Side-chain swaps in a minibinder against a Bacteroidales nucleotidyltransferase domain protein

The target is a polymerase beta nucleotidyltransferase domain-containing protein from Bacteroidales.

Target sequence: MYGLSDTVITDICSVFRSFPNIDKVLIFGSRAKGTYSEGSDIDLAAVGENITFNQLMDINIQIEDLGLLYKVDVVDYNKNVGTPIGEHIDRVGLLFYEKQ

The starting design is a 93-residue minibinder with three helices: SLYREIKKLYEELKKFSPDAIELVEEKTEEEEKKFFAGKRAEDDRLEAAVEADPGNEAAASAYFKWMRKMARAQIEIAYKAILEILEELLKKQ

At the site, binder helix 1 lies along target Phe53, Met57 and Ile61, and helix 2 covers the target stretch from Thr83 to Arg91. Helix 3 runs from target His88, past the acidic Asp41 and Asp43, to Phe53. All structures and outcomes here are computed predictions, untested by experiment. Each variant is built on the best design so far, the incumbent, and compared with it.

The first variant pairs F64S with R72W. Binder Phe64 rests against target Gly29, Ser30, Lys33 and His88, while binder Arg72 sits near the like-charged target Lys71. Together the swaps have essentially no effect on predicted binding, and neither is kept. Ser64 retains only target Ser30, and Trp72 meets target Asp73. Relief of charge repulsion may offset the lost aromatic contacts, or both changes may matter little.

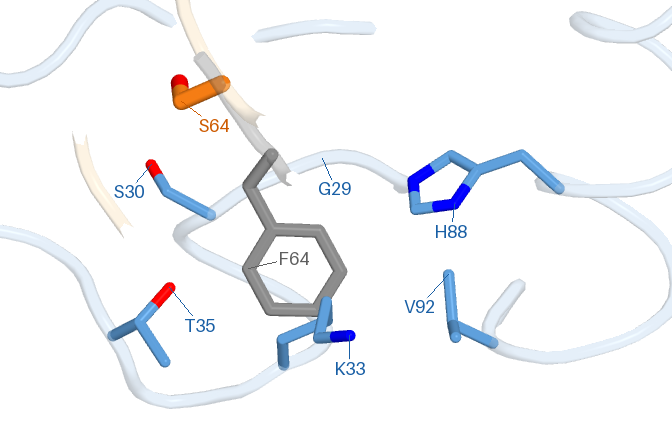
F64S beside target Gly29, Ser30, Lys33 and His88, with the old side chain gray, the new one orange and target residues blue. In every panel, a dashed line is a polar contact in that particular model; the discussion ignores those that don't recur across predictions.

Next come Y10S and M70F. Binder Tyr10 in helix 1 touches target Phe53 and Asn54, and binder Met70 in helix 3 touches target Pro84 and Ile85. This variant's affinity is estimated to be lower than the incumbent's, so it is dropped. Phe70 keeps the same partners, but Ser10 only grazes its own, and binder Glu11 loses its hydrogen bond to target Asn54. Uncovering target Phe53 is a plausible cause, though the bulkier ring at 70 may share the blame.

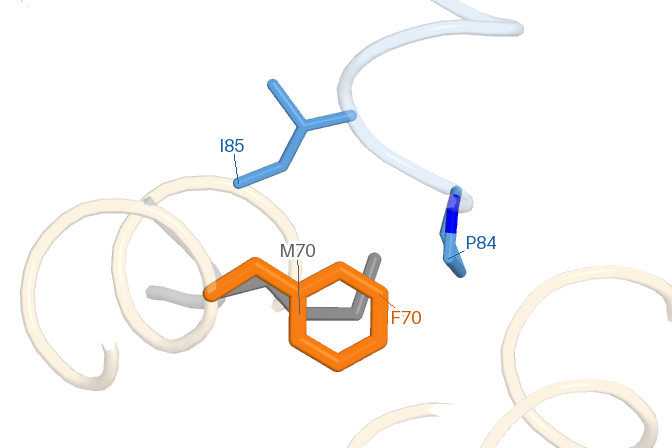
M70F with target Pro84 and Ile85.

Q74V replaces a helix 3 glutamine that hydrogen-bonds to target Asn80. With this swap, the predicted verdict for binding is impairment, and Gln74 stays. Valine makes no lasting contact with the target, probably because it is shorter and has no polar group to offer the asparagine.

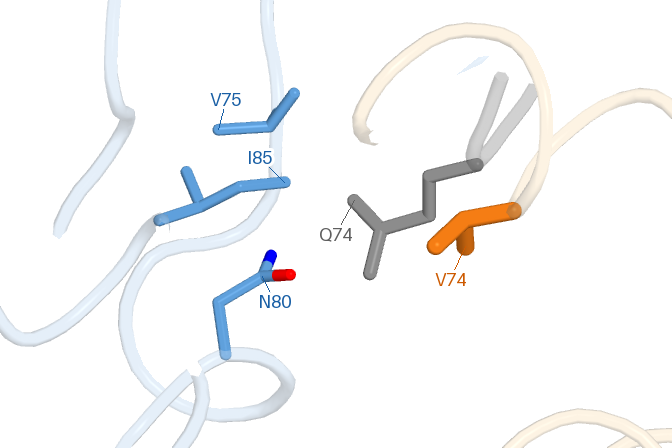
Q74V with target Val75, Asn80 and Ile85.

A60M lengthens a helix 3 residue that just brushes target Thr35. As far as modelled binding goes, the swap is neutral, and it is set aside. Methionine also only skims Thr35, which suggests that this edge offers little surface to bury.

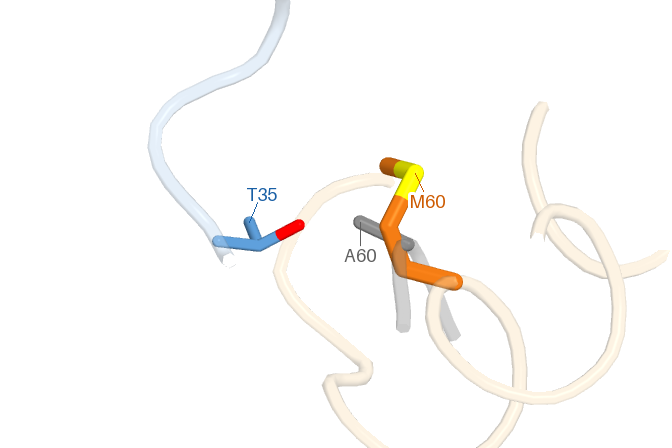
A60M with target Thr35.

A71I, also in helix 3, enlarges an alanine that scarcely reaches target Val75 and Ile85. The model expects binding to rise, and this variant becomes the incumbent. Ile71 sits against target Phe28, Asp73, Val75 and Ile85. Elsewhere, binder Lys7 gains a hydrogen bond to target Asn54, and binder Arg40 gains one to the backbone of target Gly82. The branched side chain likely fills a largely hydrophobic hollow that alanine leaves open.

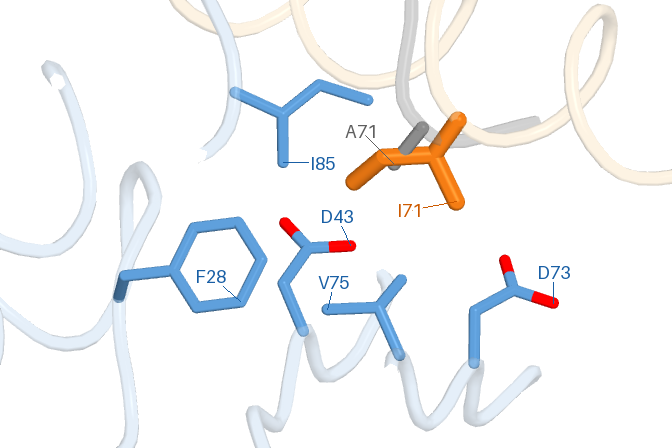
A71I with target Phe28, Asp43, Asp73, Val75 and Ile85.

R68K alters a helix 3 arginine that forms a salt bridge with target Asp41. The thing to know is that it leaves the predicted strength of the interaction about the same, so Arg68 stays. Lysine bridges to target Asp41, Asp43 and Asp73, while binder Arg40 and Met70 lose touch with target Pro84. Either positive side chain appears to suit this acidic cluster.

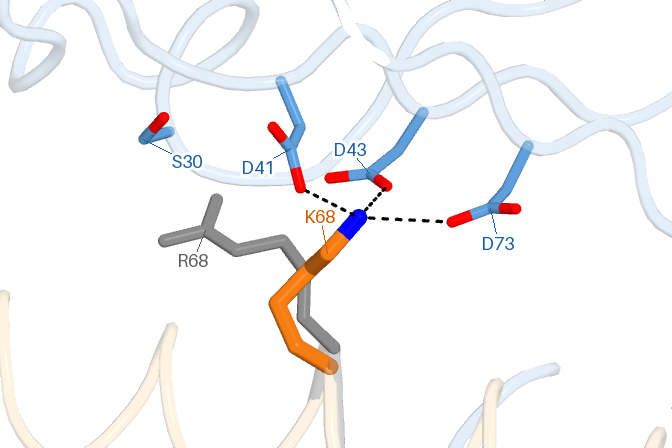
R68K with target Ser30, Asp41, Asp43 and Asp73.

E47L and M67I arrive together. Binder Glu47 in helix 2 forms a salt bridge with target Arg91, and binder Met67 in helix 3 now touches target Ile85 and His88. The pair improves predicted binding, and both swaps join A71I in the incumbent. Leu47 lies against Arg91 with no charge pairing, and Ile67 keeps only His88. These contacts do not explain the gain. Nonpolar side chains of these shapes may fit more snugly, but neither swap can be credited alone.

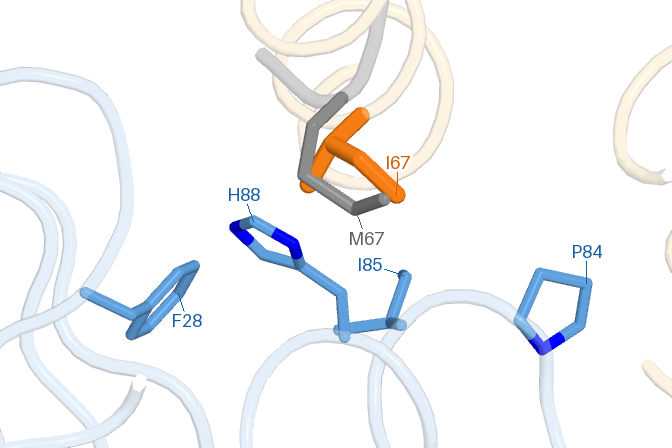
M67I with target Phe28, Pro84, Ile85 and His88.

R68K returns, this time with E88K. In this incumbent, binder Arg68 bridges to target Asp41 and Asp43, whereas binder Glu88 in helix 3 has no stable partner on the target. The variant's affinity is estimated to be close to the incumbent's, and neither swap is adopted. Lys68 adds a salt bridge to target Asp73, and Lys88 stays out of contact. Sharing one charge among more aspartates seems to add little.

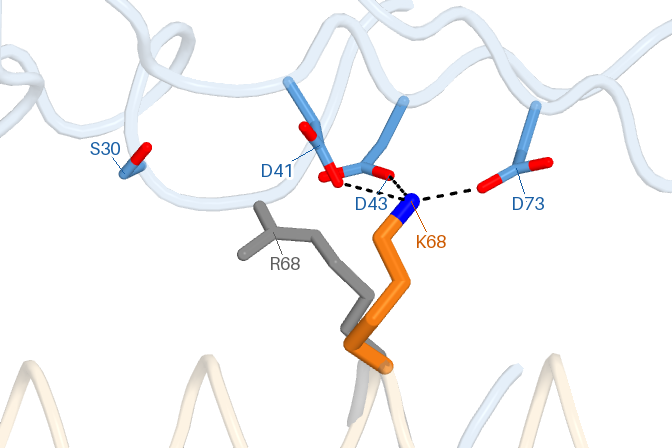
R68K among target Ser30, Asp41, Asp43 and Asp73.

D43N changes the binder's own Asp43, in helix 2, which touches target Pro84 and lies near the likewise negative target Glu87. The computed verdict for binding is no change, and the incumbent stands. Asn43 keeps Pro84 and removes the like-charge pairing, while a few contacts shift elsewhere. The repulsion may be mild to begin with, since binder Arg40 already pairs with Glu87.

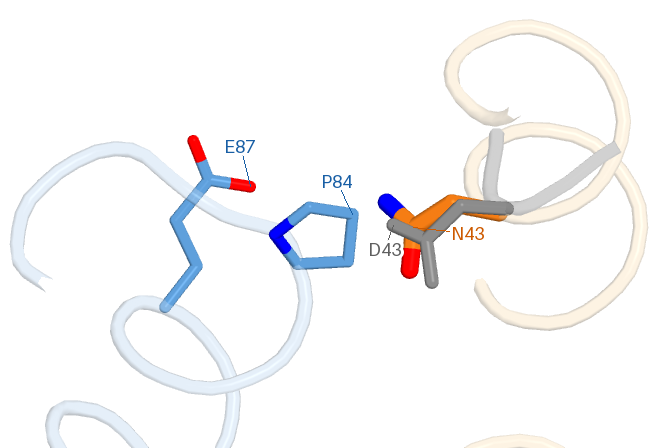
D43N with target Pro84 and Glu87.

Another variant combines L47E with I82F. Binder Leu47 leans on target Arg91, and binder Ile82 in helix 3 leans on target Phe53. For predicted binding the combination is detrimental, and it is discarded. Glu47 regains its salt bridge and Phe82 still meets Phe53, but binder Tyr10 loses Phe53 and binder Lys7 no longer lies against target Met57 and Asp58. The larger ring may crowd helix 1, or giving up leucine may be costly; the two are not separated.

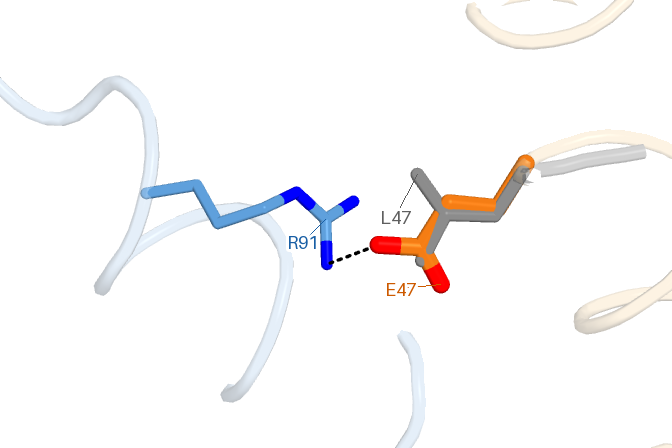
L47E with target Arg91.

R4Y comes with I75P. Binder Arg4 in helix 1 touches target Ile61 and forms a salt bridge with target Asp65, while binder Ile75 in helix 3 lightly brushes target Asp73. The main point is that the pair greatly weakens the predicted interaction, and it is rejected. The model cannot place this binder reliably, so its new contacts are unknown. Proline lacks the backbone hydrogen-bond donor a helix needs and probably disrupts helix 3, although losing the salt bridge may also count.

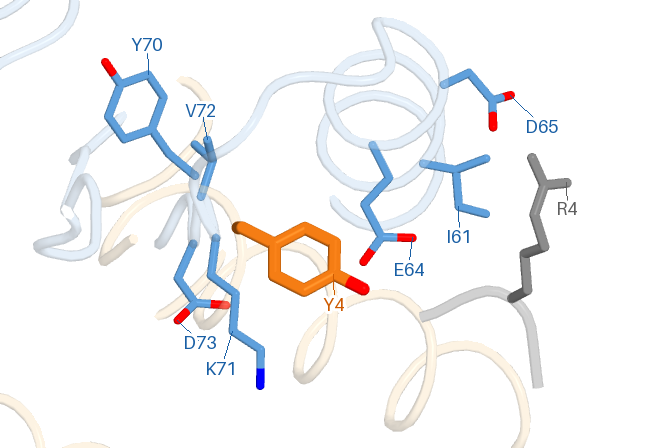
R4Y, with the variant laid onto the earlier design's pose, near target Ile61, Glu64 and Asp65.

I6T puts a smaller, more polar residue where helix 1 meets target Phe53 and Met57. It has no appreciable effect on predicted binding and is not kept. Thr6 holds both partners, and binder Ile75 picks up target Met57. Threonine's branched shape and methyl group may preserve enough of the fit.

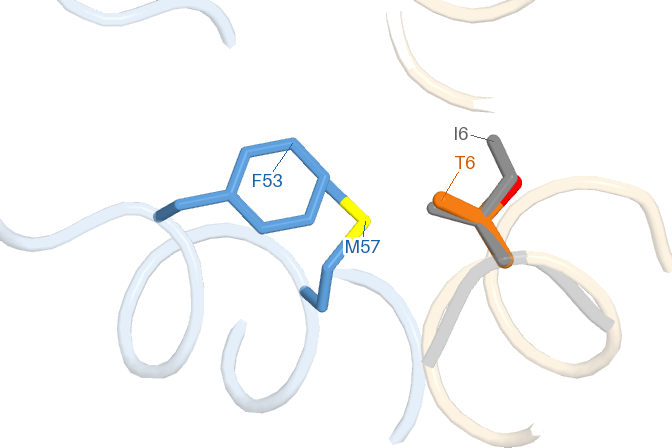
I6T with target Phe53 and Met57.

K7F replaces a helix 1 lysine that lies along target Met57 and Ile61, hydrogen-bonds to Asn54 and forms a salt bridge with Asp58. The estimated affinity is near that of the incumbent, which keeps Lys7. Phe7 touches target Asn54, Met57 and Ile61, so added nonpolar burial plausibly balances the lost polar bonds.

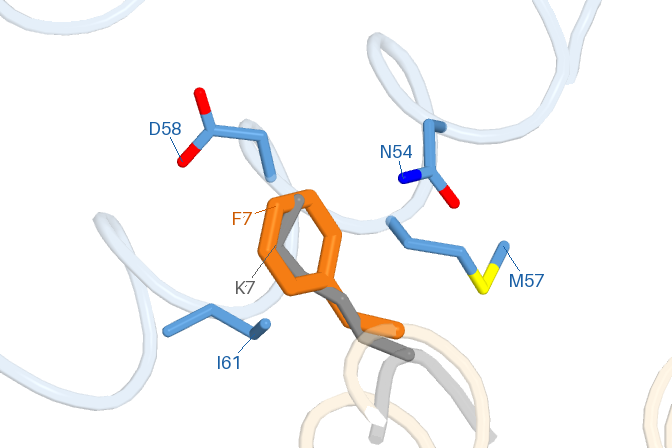
K7F with target Asn54, Met57, Asp58 and Ile61.

D19E extends a helix 2 aspartate that makes no sustained contact with the target. The predicted verdict is unchanged binding, and Asp19 remains. Glutamate finds no partner either, as is reasonable for a conservative swap away from the interface.

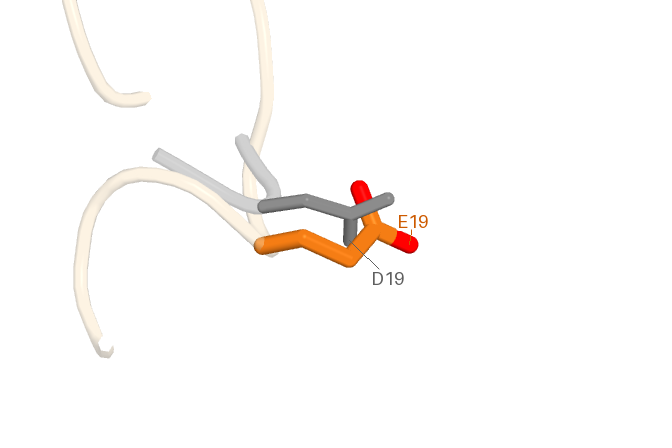
D19E, with no target residue close enough to be drawn.

F36Y and R40M both fall in helix 2. Binder Phe36 covers target Thr83, Pro84 and Ile85. Binder Arg40 touches target Pro84, bonds to the Gly82 backbone and pairs with Glu87. In the model these swaps are detrimental to binding, and both are dropped. Tyr36 loses Ile85, while Met40 touches Thr83, Pro84 and Glu87 but makes neither polar bond. Losing those bonds is a likely cost, and the new hydroxyl may also sit poorly here.

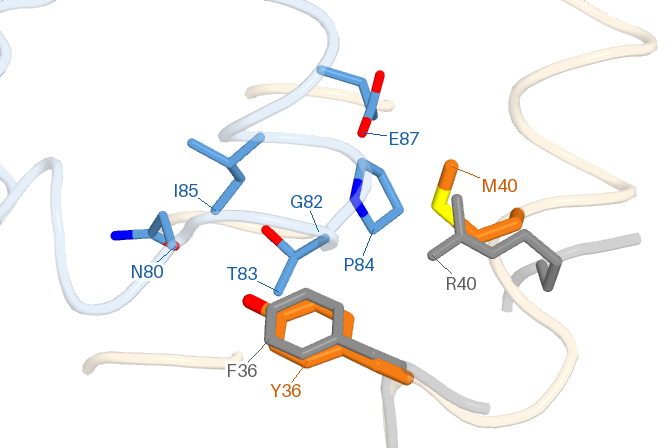
F36Y and R40M with target Gly82, Thr83, Pro84, Ile85 and Glu87.

I6T and R68K are then combined, changing binder Ile6 against target Phe53 and Met57, and binder Arg68 against target Asp41 and Asp43. The model expects binding to hold, and the incumbent is unchanged. Thr6 keeps its partners and Lys68 again reaches target Asp73. The two swaps appear as tolerable together as they are apart.

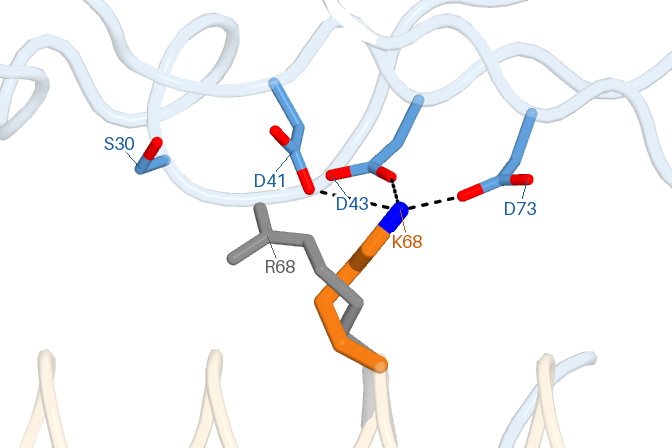
R68K near target Ser30, Asp41, Asp43 and Asp73.

The best design overall carries E47L, M67I and A71I. It is predicted to bind far better than the starting design, with a confidently modelled interface.

Final sequence: SLYREIKKLYEELKKFSPDAIELVEEKTEEEEKKFFAGKRAEDDRLLAAVEADPGNEAAASAYFKWIRKMIRAQIEIAYKAILEILEELLKKQ

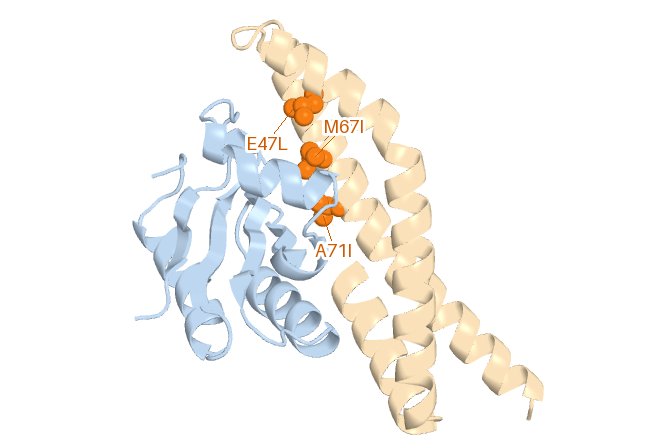
The whole final complex, with the target pale blue, the binder pale orange and the side chains that differ from the start as orange spheres.

The predictions favor a branched hydrophobic residue at binder position 71, against target Phe28, Val75 and Ile85, and a hydrogen-bonding glutamine at 74 that reaches target Asn80. Single swaps support both. They also favor binder Leu47 and Ile67, as a pair, beside target Arg91 and His88. On the evidence of paired swaps, they favor keeping binder Tyr10 and Ile82 around target Phe53, and binder Phe36, Arg40 and Met70 around target Pro84.

Arginine and lysine serve about equally at binder position 68, facing the target's aspartates, and positions 6 and 7 tolerate threonine and phenylalanine respectively. Extra salt bridges at 68 and extra bulk at 60 bring no predicted gain. The changes to avoid are those that strip the polar bonds to target Asn80 and, less certainly, to Gly82 and Glu87, those that uncover or crowd target Phe53, and probably any proline within helix 3.